Q: The target is a bacterial CopZ zinc binding domain-containing protein, possibly just one domain of it, with this sequence: MSDCCKPTNHSESVLCPSCNHKGKRIQLITLKSLLLPNALVKLDVRTTYYFCSTPSCNVVYFNEDGLIFQQHDLKVPVFQKDENLDTPVCYCFDWTRRKLNEAFDTDNDNKVINSISTHMKENRCGCEVNNPQGSCCLGNVKAYVKSLRAENVE

The starting design is an 86-residue minibinder: SRRYAIRELRSLLIKHEEEVVEALRFFHKLSEEKIAEAIRLMRNDAEKFLDFLNDNGIDAENLVYSLDIPDSDKDRMLAAIRIIEQ

Structure prediction before any mutation:
């Protein structure tokens, strides 16, 4: 009876229970789409979930109650959590690290970035159901290509 | 300082408002109602704008990387965000 006036703080950051870094709020549809069946049965649809992007951390999703899902609980590899050349950086259009490296090495990286941007403007991308982070891959692709430039200078 | 970083971020968000709005609309698929709120926050309170991004599942650094703006301005935005979110 006494809890009617306490507002939900939607701006509050929630910390990953394993690595203690801030999680990013994630939609339920992303988890429903990408969790393997044996993990999906544990999903509590009444809680808020967060994505852990920390490379050294095995946790992918966590909720406000401490429920976690790890890399092995997902249908697809999580590009923040490994360095595999065949892991997609852009999941919707299957741009793996290997393909981006090849595009960079042949001076075609701008064409790839422009293609992804065009597909997104044409509303072809479904990142919320294809990308473990539940959101746009364009920043991840641009950041990855930028890291390839930094490696060549250093 | 944190206060300087908030002012720096606000200045850059205003400078590149069109590019930020385009990214939020087309890459992050925010509704026009949420776009209007984002614009108000960018202009008035960069710290609350960062909270708004997180509430909508948008990584602030990922948003900055996605922008079609000069790398020097991206680097300034990233530096400011990292100070604010310490």
């Amino acid at each position: 009876m006494s809890d009617c006036c306490k507002p939900t703080n939607h701006s509050e950051s929630v910390l990953c229970p394993s690595c203690n870094h801030k999680g990013k709020r994630i939609q339920l549809i992303t988890l429903k789409s990408l969790l393997l069946p044996n993990a999906l049965v544990k999903l509590d649809v009444r809680t808020t979930y967060y994505f852990c992007s920390t490379p050294s951390c095995n946790v992918v999703y966590f909720n406000e109650d401490g429920l976690i899902f790890q890399q092995h609980d997902l249908k697809v590899p999580v590009f923040q959590k490994d360095e595999n050349l065949d892991t997609p950086v852009c999941y919707c259009f299957d741009w793996t690290r290997r393909k981006l490296n090849e595009a960079f090495d042949t001076d075609n990286d701008n064409k790839v970035i422009n293609s992804i941007s065009t597909h997104m403007k044409e509303n072809r991308c479904g990142c919320e159901v294809n990308n473990p982070q539940g959101s746009c891959c364009l920043g991840n692709v641009k950041a990855y290509v930028k890291s390839l430039r930094a490696e060549n200078v250093e | 300082s944190r206060r300087y970083a908030i002012r720096e971020l606000r200045s850059l968000l205003i400078k590149h408002e069109e590019e930020v709005v385009e990214a939020l609309r087309f890459f992050h698929k925010l509704s026009e109602e949420k776009i209007a709120e984002a614009i108000r926050l960018m202009r008035n309170d960069a710290e609350k704008f960062l909270d708004f991004l997180n509430d909508n599942g948008i990584d602030a650094e990922n948003l900055v990387y996605s922008l079609d703006i000069p790398d020097s301005d991206k680097d300034r935005m990233l530096a400011a965000i990292r100070i604010i979110e310490q």

Where is the site?

A: It includes a helical stretch of the target around S117 to K121, a loop and helix running from Q133 to K146, and a positively charged loop from K22 to R25. All the structures and binding changes here are computed predictions, with no measurement behind them.

Q: What does the first round's replacement, N62E, do to the binder?

A: It is predicted to bind more weakly. In the binder's fourth helix, N62 rests against target G139. Glutamate instead meets target N140 and hydrogen bonds to Q133, so the longer, charged side chain may fit this spot poorly despite its new bond.

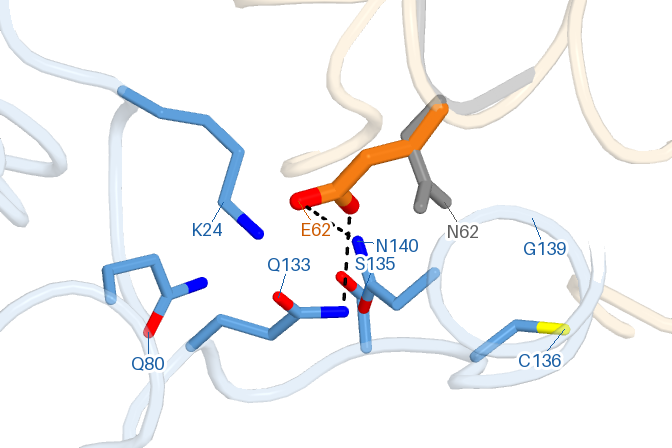
N62E near target Q133, G139 and N140, with the old side chain gray, the new one orange and target residues blue. In every panel, a dashed line is a polar contact in that particular model; the description keeps to bonds found in a majority of the models.

Q: What about D51N+Y65S+E85A?

A: That comes out behind in the prediction, with no reliable placement on the target. Of these binder residues, only Y65 has substantial contacts beforehand, against target G139 and A143. Losing its ring may matter, but the three changes come together.

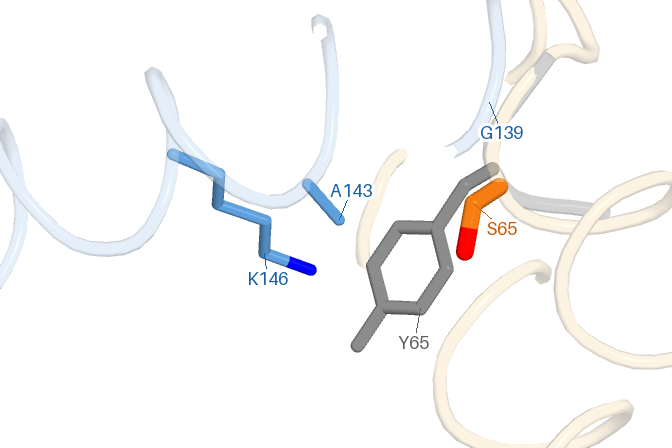
Y65S beside target G139, A143 and K146.

Q: And D59K?

A: It is a far poorer predicted binder. D59 sits in a binder loop against target K24, so lysine plausibly brings two positive charges together. That is an inference, since the variant's docking is uncertain.

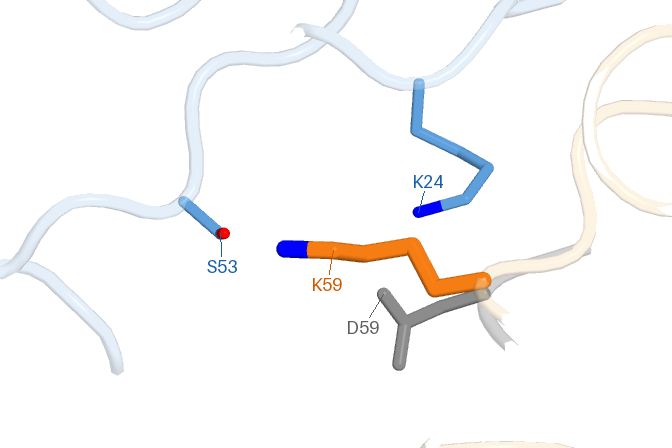
D59K overlaid on the earlier design's pose, near target K24 and S53.

Q: How does D55I+I58Y+Y65N fare?

A: Predicted binding is about the same. Binder I55 makes a backbone hydrogen bond to target R25, Y58 finds no lasting contact, and N65 covers target G139 and A143 as tyrosine does. The ring seems dispensable in this combination, but the starting design remains the incumbent, the best so far.

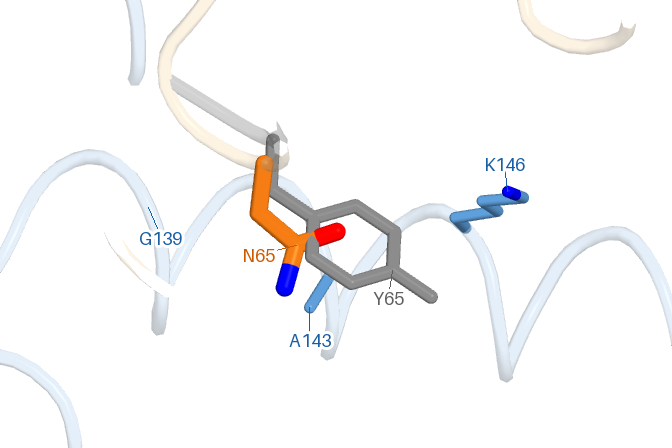
Y65N beside target G139, A143 and K146.

Q: What does D51N do alone?

A: It comes out level in the prediction. Neither side chain at this third-helix position keeps a contact with the target, suggesting that the second round's setback involves its other replacements.

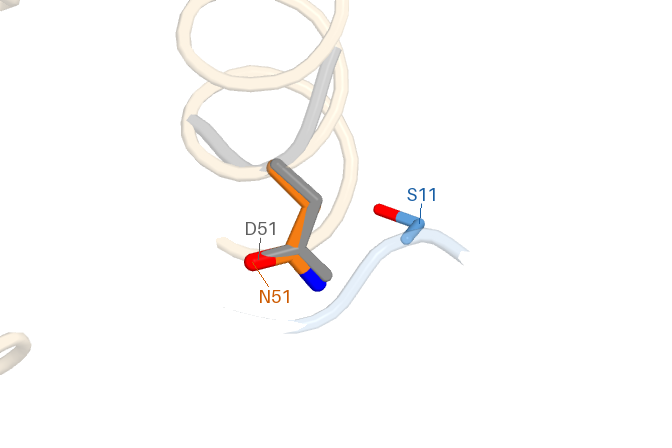
D51N with target S11.

Q: What about N54D, on the same helix?

A: The prediction hardly moves. Binder N54 only grazes target G23, K24 and R25, whereas aspartate forms salt bridges with target K22 and K24. The cost of stripping water from those charges may cancel their attraction.

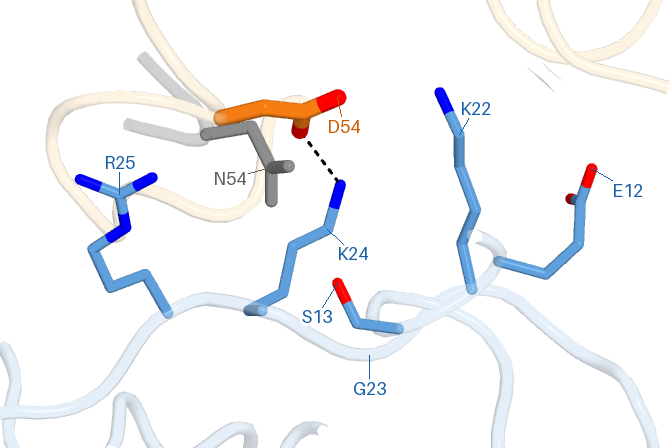
N54D beside the target loop from K22 to R25.

Q: And D55G+I58N+E85I?

A: This variant is predicted to bind more weakly. Binder G55 gains a backbone hydrogen bond to target R25 and N58 brushes target K24, while I85 has no lasting partner. Binder S66 also loses its packing against target L138. Glycine may loosen the third helix, though no single replacement can be blamed.

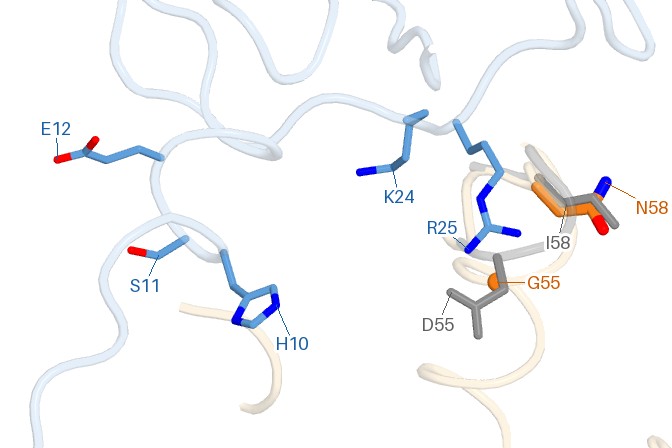
D55G and I58N near target H10, K24 and R25.

Q: What happens with N54L?

A: It is predicted to bind more tightly and becomes the incumbent. Where asparagine scarcely reaches the target, leucine lies against target K22 and K24, and its backbone hydrogen bonds to that of R25. Binder G57 adds a backbone hydrogen bond to target K24. Lysines have long hydrocarbon stems, and covering them seems more useful from here than pairing with their charges.

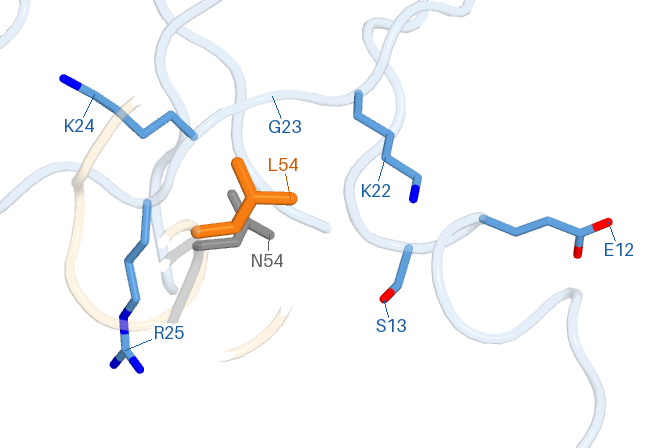
N54L beside target K22, G23, K24 and R25.

Q: Building on that, what does N62L give?

A: A poorer predicted binder. In the incumbent, N62 hydrogen bonds to the backbone of target C136 and N140, and also to the N140 side chain. Leucine sits against target G139 and N140 but cannot make those bonds. Together with the glutamate result, this suggests a need for a short, neutral, polar group.

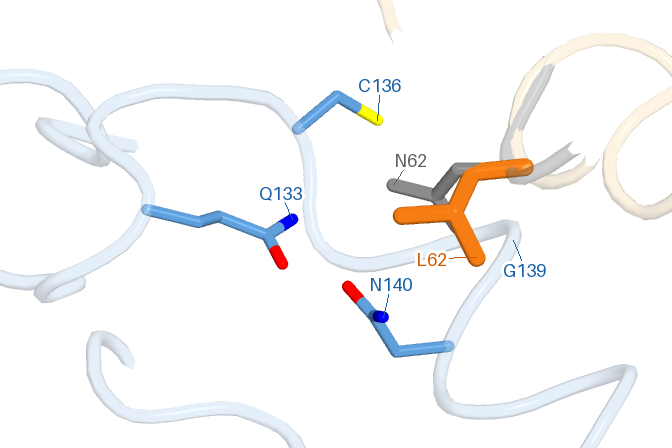
N62L among target Q133, C136, G139 and N140.

Q: How about D55E?

A: It ties with the incumbent in the prediction. Binder D55 skims target R25, and glutamate skims both H10 and R25, so the extra length yields no firm interaction. D55 stays.

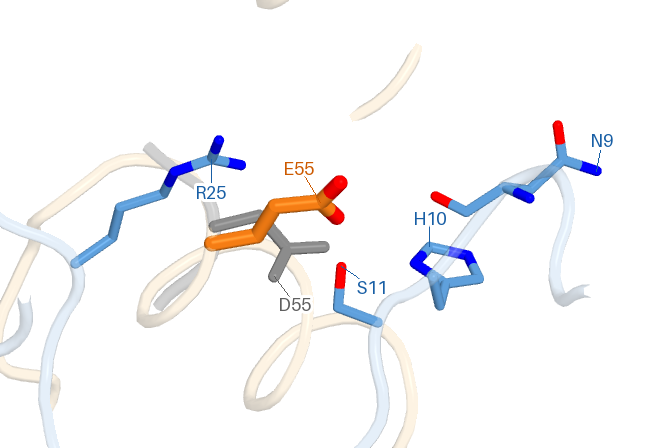
D55E near target H10 and R25.

Q: And the same kind of replacement in D71E?

A: That comes out ahead in the prediction and is kept alongside N54L. On the binder's fifth helix, D71 has no stable partner, whereas glutamate forms a salt bridge with target K146. One additional methylene apparently brings the charge within reach.

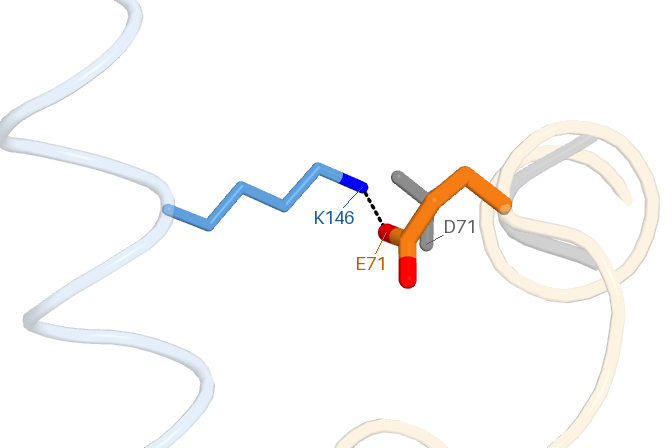
D71E with target K146.

Q: What does D59W do?

A: It is predicted to bind far more weakly, and no dependable complex emerges. The incumbent's D59 only lightly touches target K24 and S53, which hardly explains so large a drop. Since lysine also fares badly, this loop may need aspartate's small size, its charge or the local shape it supports.

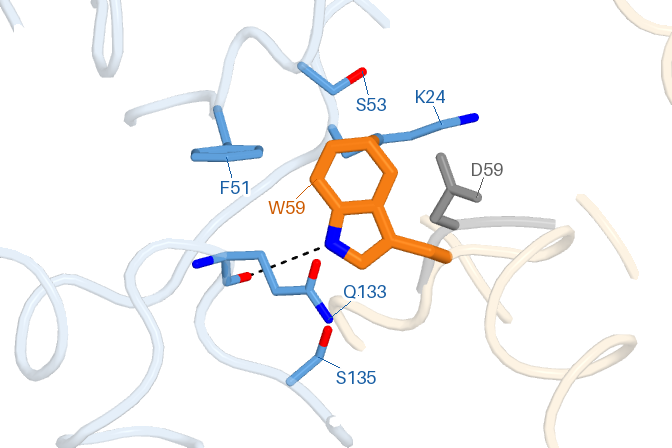
D59W overlaid on the earlier design's pose, near target K24, S53 and Q133.

Q: What about F26V+F27Y+K34I?

A: It is a better predicted binder, and all three replacements enter the incumbent. On the first helix, Y27 retains phenylalanine's packing against target M120, C136 and L138 and adds a hydrogen bond to S117. Binder V26 settles against target K121, which F26 only grazes, while I34 has no persistent contact. Binder E22 loses its salt bridge to target K121. The new hydroxyl is a plausible contributor, but its effect is not isolated.

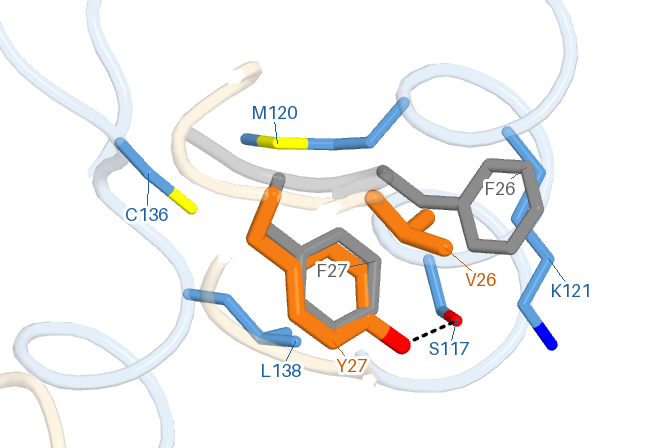
F27Y and F26V with target S117, M120, K121, C136 and L138.

Q: How does L54I+L67A+D68M compare?

A: It falls behind in the prediction. Binder I54 keeps leucine's contacts and adds target H10. In the binder loop, A67 loses a faint contact with target K142, and M68 engages nothing steadily. Backbone hydrogen bonds from binder G57 to target K24 and binder S66 to target K142 disappear, which may outweigh the gains, whichever replacement is responsible.

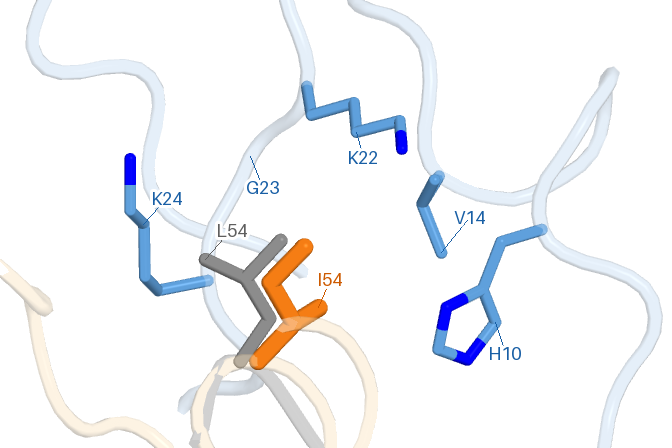
L54I near target H10, K22 and K24.

Q: And H28Y?

A: The design is predicted to bind much more weakly. At the end of the first helix, tyrosine presses against target S135 and C136, which histidine merely brushes. Meanwhile, binder K29 loses its hydrogen bond to the backbone of target M120, and binder G57 its bond to target K24. The larger ring may push the surfaces out of alignment.

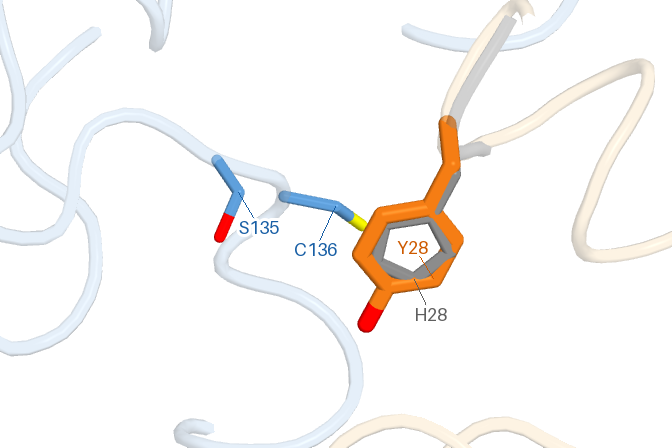
H28Y beside target S135 and C136.

Q: What does Y27L give?

A: A poorer predicted binder. Leucine still contacts target M120, C136 and L138, but the hydrogen bond to S117 is gone, as is binder S66's packing against target L138. Hydrophobic contact alone seems not to match what tyrosine offers.

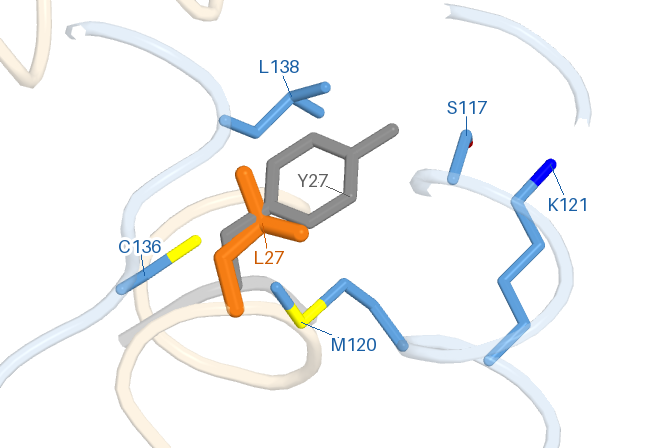
Y27L among target S117, M120, C136 and L138.

Q: And Y27V?

A: That comes out far behind in the prediction. Valine keeps target C136 and L138 but reaches neither M120 nor S117, and binder N62 loses its bonds to the backbone of target C136 and G139. The shorter side chain probably leaves this patch underfilled.

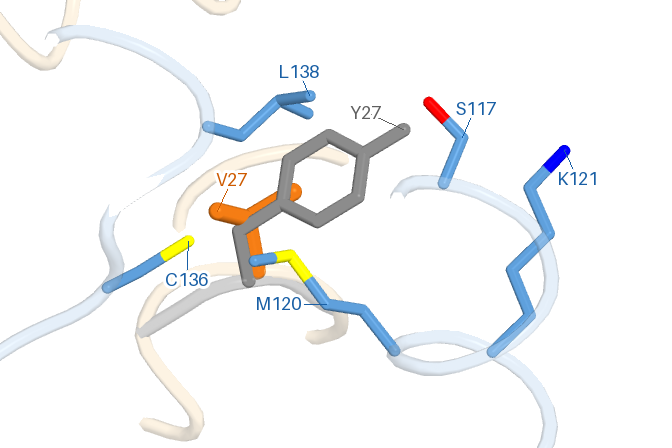
Y27V among target S117, M120, C136 and L138.

Q: What happens with Y27W+S66G+E71K?

A: It is a far poorer predicted binder, with no trustworthy pose to inspect. Tryptophan may crowd tyrosine's spot, glycine removes the side chain lying against target L138, and lysine puts a like charge where binder E71 pairs with target K146. Any of these could contribute.

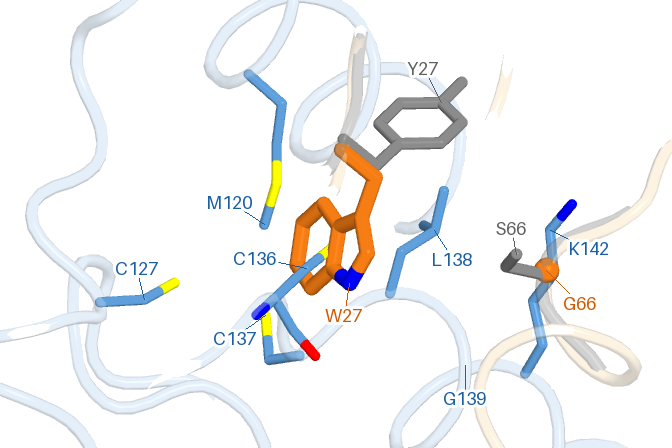
Y27W and S66G overlaid on the earlier design's pose, near target M120, C136, L138 and K142.

Q: What about I58Y alone?

A: It is predicted to bind more weakly, so the incumbent stands. The binder's loop residue I58 just touches target K24, whereas tyrosine leans on target S135. These contacts do not explain the decline.

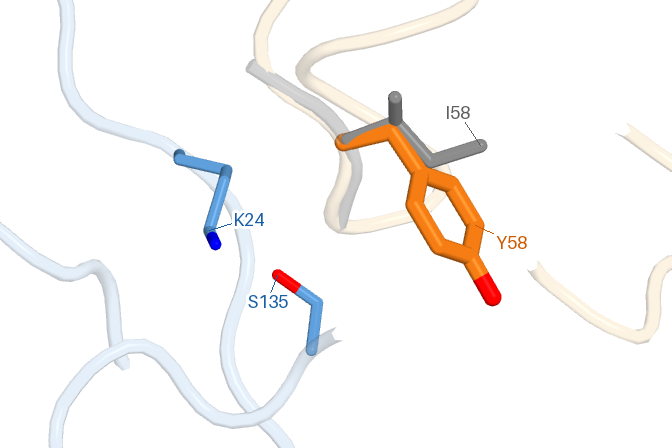
I58Y with target K24 and S135.

Q: Which design is best overall?

A: The one carrying F26V+F27Y+K34I+N54L+D71E, which is predicted to bind far more tightly than the start, with a confidently modelled interface.

Its sequence is: SRRYAIRELRSLLIKHEEEVVEALRVYHKLSEEIIAEAIRLMRNDAEKFLDFLLDNGIDAENLVYSLDIPESDKDRMLAAIRIIEQ

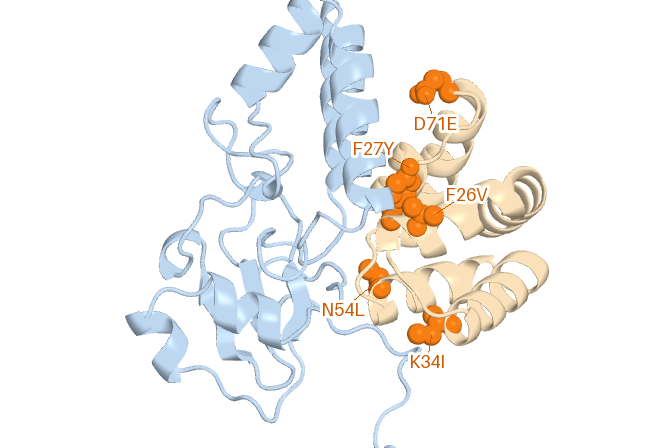
The whole final complex, with the target pale blue, the binder pale orange and side chains that differ from the start as orange spheres.

Q: So what does this target want from a binder?

A: The predictions favor tyrosine at binder position 27, covering target M120, C136 and L138 while bonding to S117, with binder V26 alongside on target K121. They favor leucine at binder position 54 against target K22 and K24, and asparagine at 62 to bond with the target backbone around C136 to N140. At binder position 71 they prefer an acid long enough to reach target K146, which binder D75 also pairs with. Binder Y65 and S66 add contacts along that target helix.

They disfavor lysine or tryptophan in place of binder D59, tyrosine at 28 or 58, smaller aliphatic side chains at 27, and glutamate or leucine at 62. Extra contacts alone do not ensure tighter predicted binding, especially when hydrogen bonds to or from the backbone are lost in exchange.